Biochemist: The target is a bacterial transcriptional regulator of the ArsR family, and the binder is a 73-residue minibinder.

Target sequence: MHREAALDRTFRALADPTRRSMIHALASGEARSAGELGARFRSAQPTISRHLKVLEQACLVERRVEGRVHRFRLRREPLAEASQWLERHQAFWTGAVDQLEQLLKESER

Starting binder: MSLREKIREALKANGVSEEEQNKLVEKLYKVLEEPASKFKDHHKDEMEPEVIEAVIDVTLDMLIGNFVKKLNS

This is the structural model for those sequences.
């Protein structure tokens, strides 16, 4: 029950392409400020801050306050759990993967 | 959001032009419609609809992202 609620929050947080891109920007493990993330995405600061709150509520990032600057670092545990869940359900998508490969071969011609 | 709309958004997020989106959406829909439908049916009694849709969004991003990456390589 607790695990399922946390997993649901993780998937909801990952459903937005900007938030997925922010996760990628944090993948090195280095903590980054909202300003640093905003510079990468050409998004207004209030928009970036809203996305960071969603990621924080899903426990995908942890906030560290250093004076006036808030820095965010990736937490990998919820991502690993989501990845493992997707792997358990990969059978739904195996046929699609094969068909996508066929489309690629057709486009190469 | 419909499956076609999700596919178009994933293509757009991966830098695919609007013209190429128009060419690809139906081809990708034909591939993805059945597995997405089976996934929704399988989980409809244990997961909230919005969570099911979120999982599909993540899955489509992964599948279409890899497809676009290989298409451009």
């Amino acid at each position: 029950m607790h695990r399922e609620a946390a997993l649901d929050r993780t998937f909801r947080a990952l459903a937005d392409p900007t938030r997925r891109s922010m996760i990628h920007a944090l993948a090195s493990g280095e903590a980054r400020s909202a300003g640093e993330l905003g510079a990468r995405f050409r998004s207004a600061q209030p928009t970036i801050s809203r996305h960071l709150k969603v990621l924080e509520q899903a426990c995908l990032v942890e906030r560290r306050v250093e004076g006036r600057v808030h820095r965010f670092r990736l937490r990998r545990e919820p991502l690993a759990e989501a990845s493992q869940w997707l792997e358990r359900h990969q059978a739904f998508w195996t046929g699609a993967v094969d068909q996508l490969e066929q489309l690629l071969k057709e486009s190469e011609r | 959001m419909s499956l076609r709309e999700k596919i178009r958004e994933a293509l757009k997020a991966n830098g695919v032009s609007e013209e190429e989106q128009n060419k690809l959406v139906e081809k990708l829909y034909k591939v993805l419609e059945e597995p997405a439908s089976k996934f929704k049916d399988h989980h409809k009694d244990e997961m909230e609809p919005e969570v099911i849709e979120a999982v599909i969004d993540v899955t489509l991003d992964m599948l279409i992202g890899n497809f676009v990456k290989k298409l451009n390589s």

What does the site look like?

Structural biologist: It is helical and largely hydrophobic. Binder helix 2 lies against the target's W85, F92 and W93. Helix 3 reaches the target's F11, L14 and A15, forms salt bridges with its R12 and R20, and ends beside its L104. All structures and effects on binding here come from computation, not measurement.

Biochemist: Each step is compared with the baseline, the best design so far. What does the binder swap T59V do?

Structural biologist: It is expected to enhance affinity, and it enters the baseline. Both residues touch the target's W93 from helix 3, though the binder's L63 loses its contact with that ring. Valine is shaped like threonine with a methyl in place of the hydroxyl, which probably suits this nonpolar spot better.

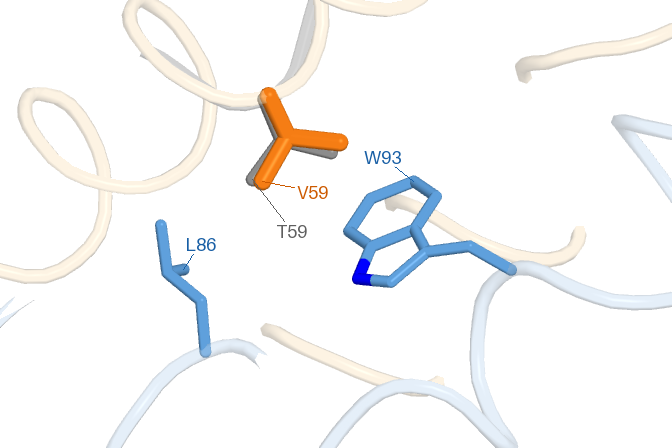
T59V beside the target's L86 and W93, with the old side chain gray, the new one orange and target residues blue. Each close-up shows one of several predicted models, with close polar atoms joined by dashes; only those that persist from model to model count as bonds in the text.

Biochemist: What about E46L, in the loop after helix 2?

Structural biologist: Predicted binding is about the same, so E46 stays. Neither side chain makes a lasting contact with the target. The binder's H43 gains a contact with the target's F92, to no evident benefit.

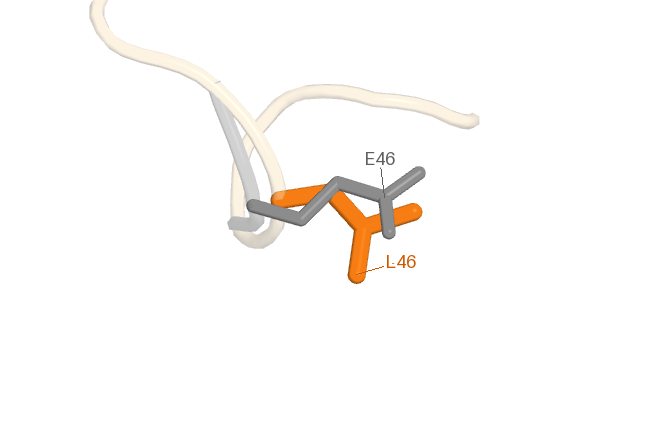
E46L, with no target residue close enough to be drawn.

Biochemist: And H42F, in helix 2?

Structural biologist: Expected affinity hardly moves, and H42 remains. Histidine and phenylalanine both rest against the target's F92, so the more hydrophobic ring seems to add little.

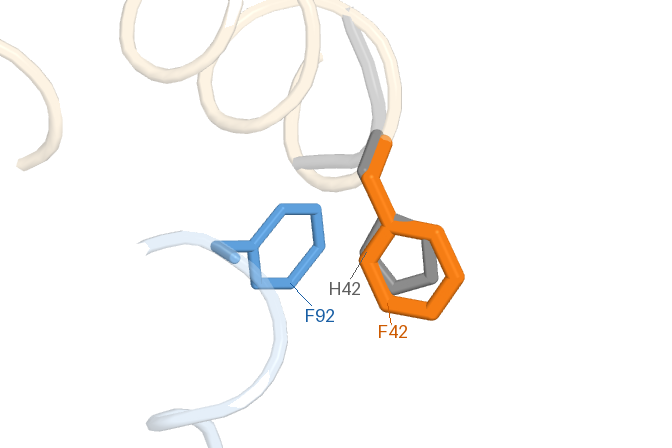
H42F with the target's F92.

Biochemist: How does K38Y fare, a turn earlier?

Structural biologist: It is predicted to diminish binding and is dropped. Tyrosine meets the target's F92, as lysine does, so the contacts don't explain the loss. A stiff, bulky ring may fit less easily than a flexible chain.

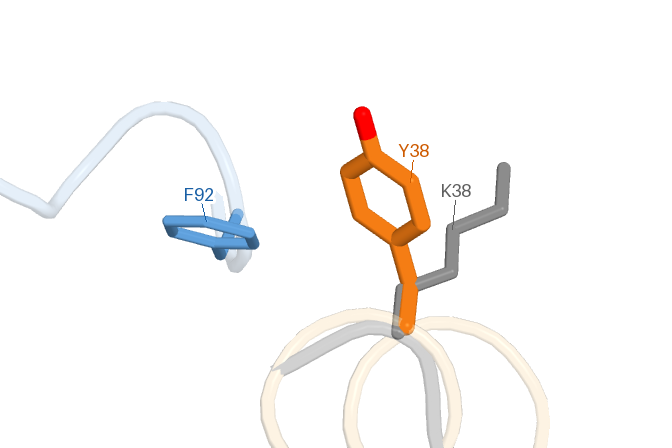
K38Y with the target's F92.

Biochemist: And K38N at the same position?

Structural biologist: Predicted binding is essentially unchanged, so lysine stays. Asparagine also touches the target's F92. This suggests that the positive charge is dispensable, and that tyrosine's trouble lies in its size or shape.

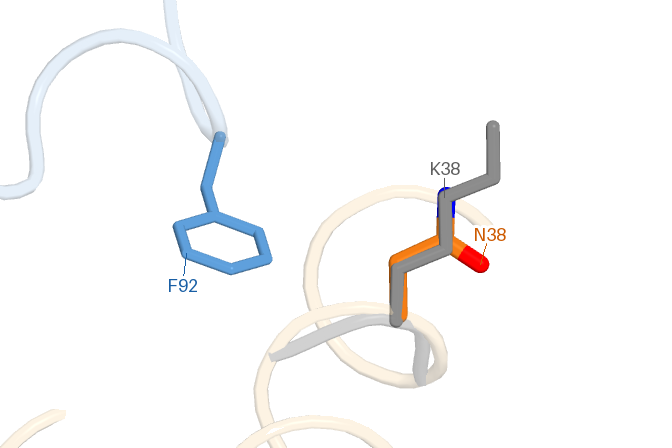
K38N with the target's F92.

Biochemist: What comes of P35G, also in helix 2?

Structural biologist: It is expected to be a comparable binder and is not kept. Proline sits against the target's W93, while glycine only grazes F92 and W93. The proline contact apparently matters little.

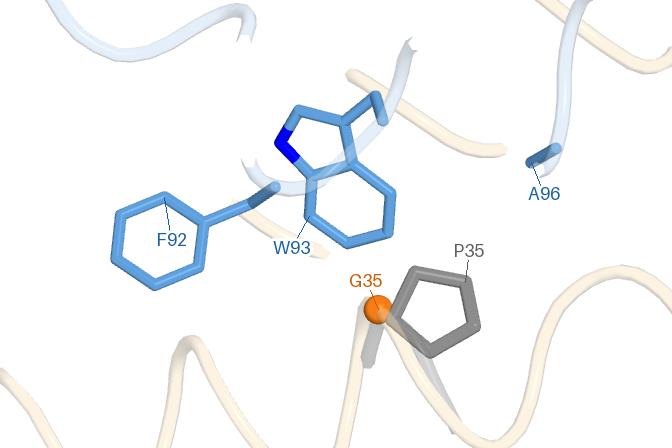
P35G near the target's F92, W93 and A96.

Biochemist: What does F39Q do in that helix?

Structural biologist: This swap is expected to reduce affinity, so F39 stays. Phenylalanine contacts the target's W85, F92 and W93. Glutamine keeps F92 and hydrogen-bonds to W93, but loses W85. Elsewhere, the binder's L32 and I56 reach the target's W93, and its H43 reaches the target's H89. These additions seem unable to replace a ring nestled among aromatics.

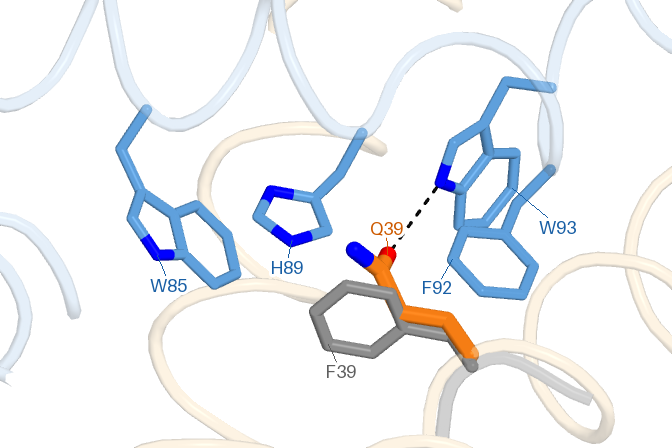
F39Q among the target's W85, H89, F92 and W93.

Biochemist: Back in helix 3, what about V59A?

Structural biologist: Predicted binding is far weaker, and valine is retained. Alanine still touches the target's W93, and the binder's L63 regains its contact there. Alanine lacks the branches of both valine and threonine, so it probably leaves a gap beside the tryptophan.

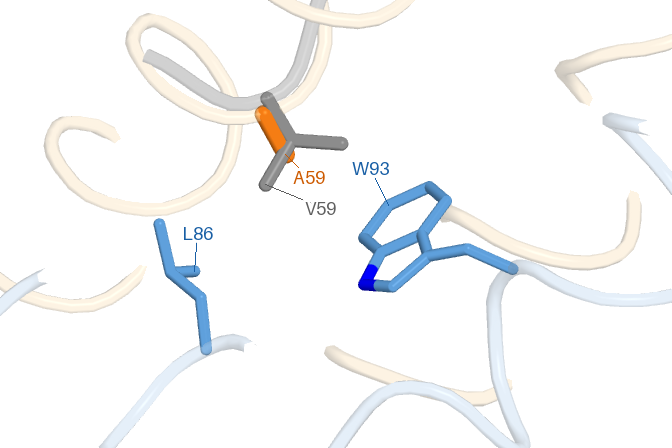
V59A beside the target's L86 and W93.

Biochemist: How about V31F, in helix 2?

Structural biologist: Affinity is expected to stay level, so V31 remains. In the baseline, valine meets the target's A96, Q99, L100 and L103. Phenylalanine keeps all but A96, while the binder's H43 picks up the target's H89. The larger side chain itself finds no new partner.

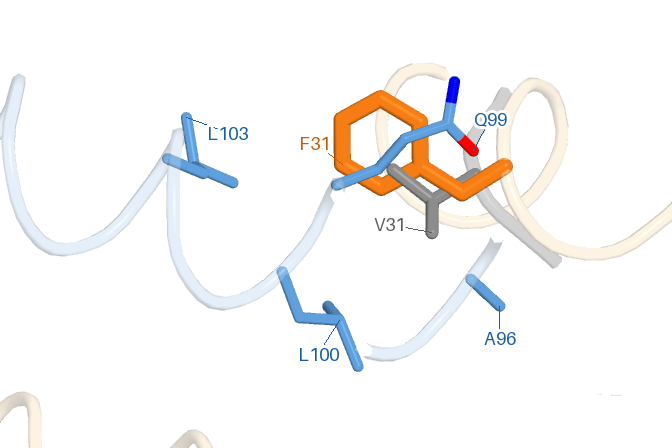
V31F with the target's A96, Q99, L100 and L103.

Biochemist: And H43F, toward the end of that helix?

Structural biologist: It is predicted to boost binding and joins the baseline. Histidine contacts only the target's W85, whereas phenylalanine also lies against H89 and F92. A nonpolar ring likely covers this aromatic patch more fully.

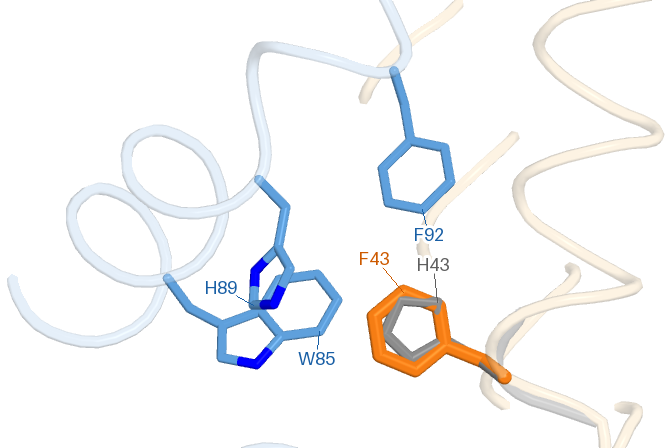
H43F with the target's W85, H89 and F92.

Biochemist: What happens with F43Y?

Structural biologist: The result is expected to be a weaker binder, so F43 stays. Tyrosine keeps the same partners and adds a hydrogen bond to the target's H89. That bond may not repay the cost of stripping water from the hydroxyl. Both histidine and tyrosine trail phenylalanine, which fits a preference for a wholly nonpolar ring.

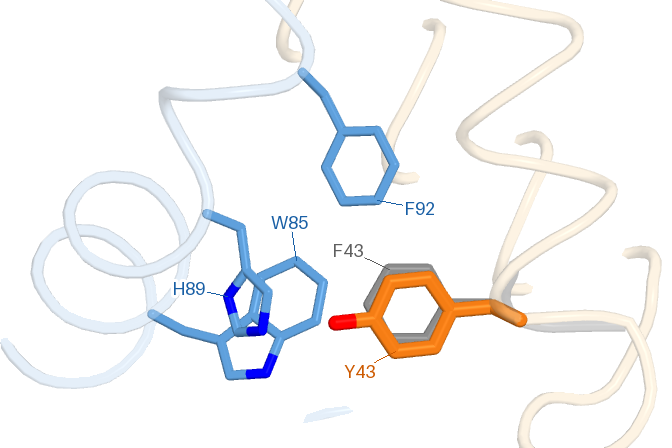
F43Y with the target's W85, H89 and F92.

Biochemist: Returning to position 31, what does V31M do?

Structural biologist: It leaves predicted binding much as it is, and valine stays. In this baseline, valine touches the target's A96, Q99 and L100. Methionine trades A96 for L103, and the binder's A36 gains a contact with the target's W93. The position seems to accept hydrophobic side chains of several sizes.

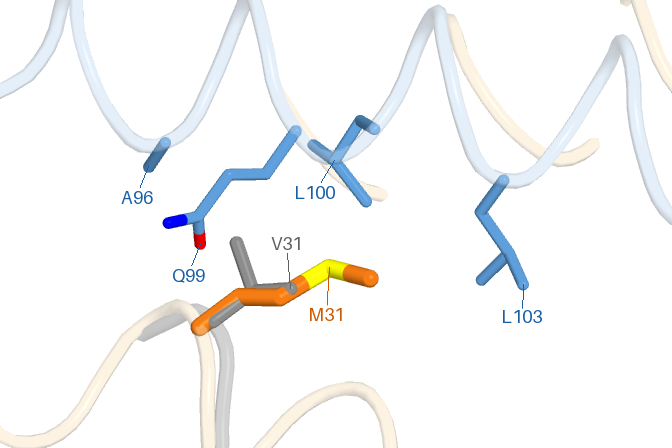
V31M with the target's A96, Q99, L100 and L103.

Biochemist: What about D57I, in helix 3?

Structural biologist: Predicted binding is stronger, and the swap is carried forward. Both residues contact the target's A15, whose methyl group offers nothing to a charge, so isoleucine is plausibly the better match. The binder's neighboring V58 also gains a contact with the target's F11, which may contribute.

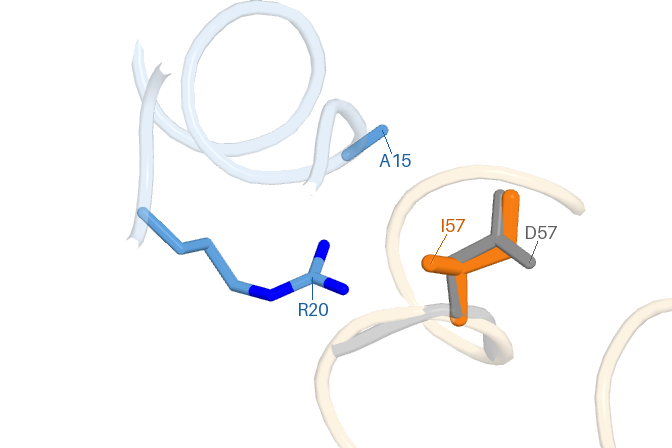
D57I near the target's A15 and R20.

Biochemist: And V51T, earlier in that helix?

Structural biologist: No real change in affinity is expected, so V51 remains. Threonine keeps valine's contact with the target's D8 and hydrogen-bonds to its R12, which the binder's A54 now touches too. The new bond may merely replace one with water.

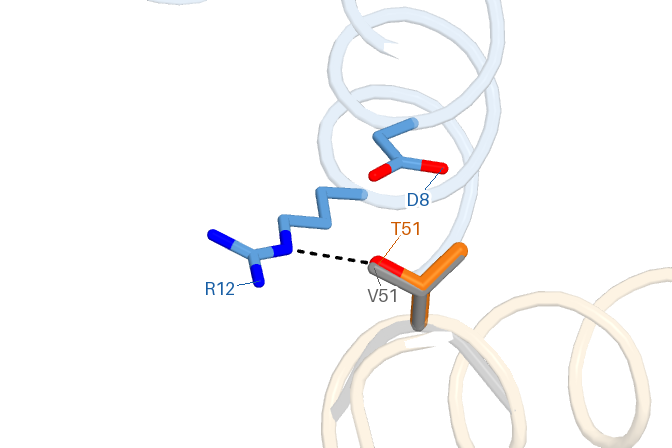
V51T with the target's D8 and R12.

Biochemist: How does L71Q do, near the binder's C-terminus?

Structural biologist: This step is predicted to leave binding about even, and L71 stays. Glutamine lies against the target's L104 as leucine does, so that contact doesn't appear to need a fully hydrophobic partner.

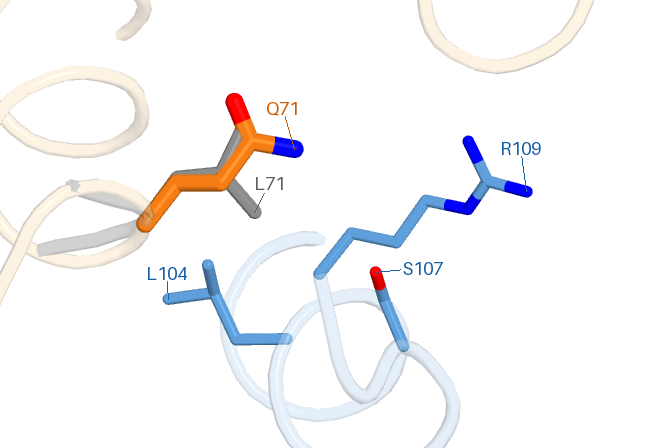
L71Q near the target's L104, S107 and R109.

Biochemist: And K70L, next door?

Structural biologist: Expected affinity is similar, so the baseline keeps K70. Both residues touch the target's L104. The hydrocarbon stretch of lysine may already supply what leucine offers.

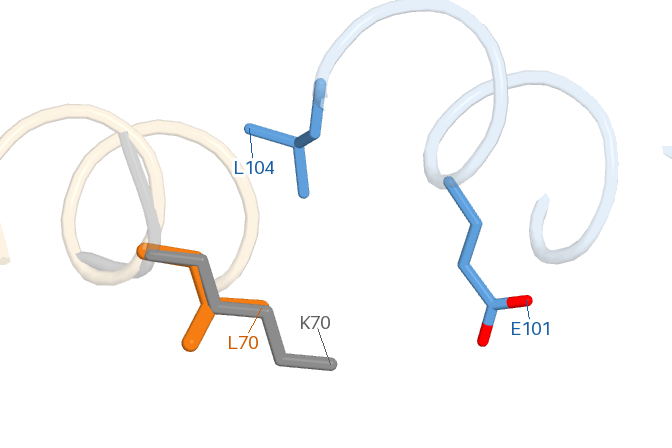
K70L near the target's E101 and L104.

Biochemist: What does E9G do in helix 1?

Structural biologist: Predicted binding holds steady, and the swap is not adopted. Glutamate touches the target's P17, while glycine has no persistent contact, suggesting that this edge of the interface contributes little.

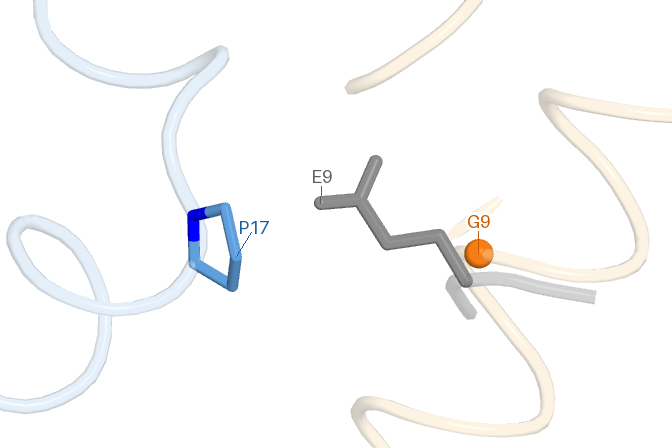
E9G near the target's P17.

Biochemist: And V55I, in helix 3?

Structural biologist: It is expected to bind about as well, so V55 stays. Either residue contacts the target's F11 and W85, but with isoleucine the binder's V58 loses its contact with F11. The extra carbon may just redistribute the packing.

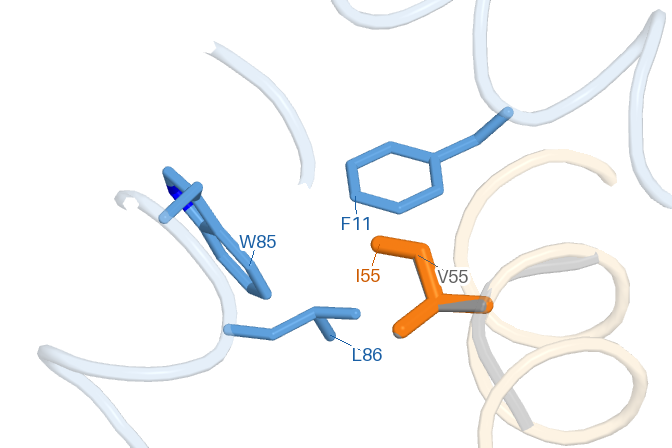
V55I with the target's F11, W85 and L86.

Biochemist: Which design comes out best overall?

Structural biologist: The one carrying T59V, H43F and D57I. It is expected to be a far stronger binder than the start, and its interface is predicted with confidence.

Final binder: MSLREKIREALKANGVSEEEQNKLVEKLYKVLEEPASKFKDHFKDEMEPEVIEAVIIVVLDMLIGNFVKKLNS

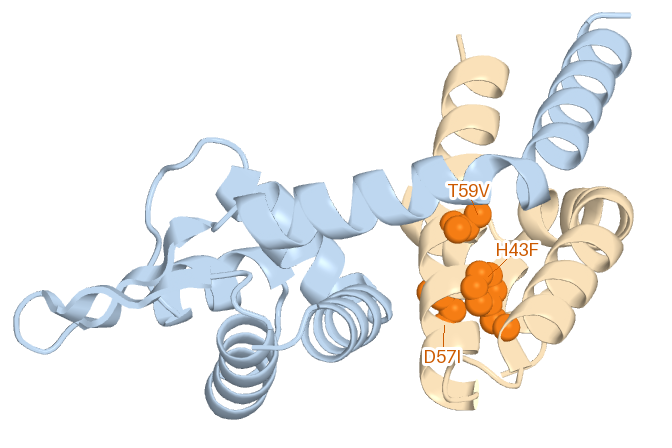
The whole final complex, with the target pale blue, the binder pale orange and the side chains changed by T59V, H43F and D57I as orange spheres.

Biochemist: So what does this target want from a binder?

Structural biologist: The predictions favor well-fitted nonpolar side chains at the center of the interface. That means phenylalanine at binder positions 39 and 43, against the aromatic patch around the target's W85 and F92, valine at 59 against its W93, and isoleucine at 57 over its A15. Salt bridges from the binder's E48 and E50 to the target's R12, and from the binder's D61 to the target's R20, accompany this packing, though no swap tests them.

The predictions argue against shrinking binder position 59, placing tyrosine at 38, or putting polar groups at 39 and 43, even ones that form hydrogen bonds. The swaps tried at 9, 31, 35, 42, 46, 51, 55, 70 and 71 make little predicted difference, so added hydrophobicity seems to help only where it fits a nonpolar part of the target.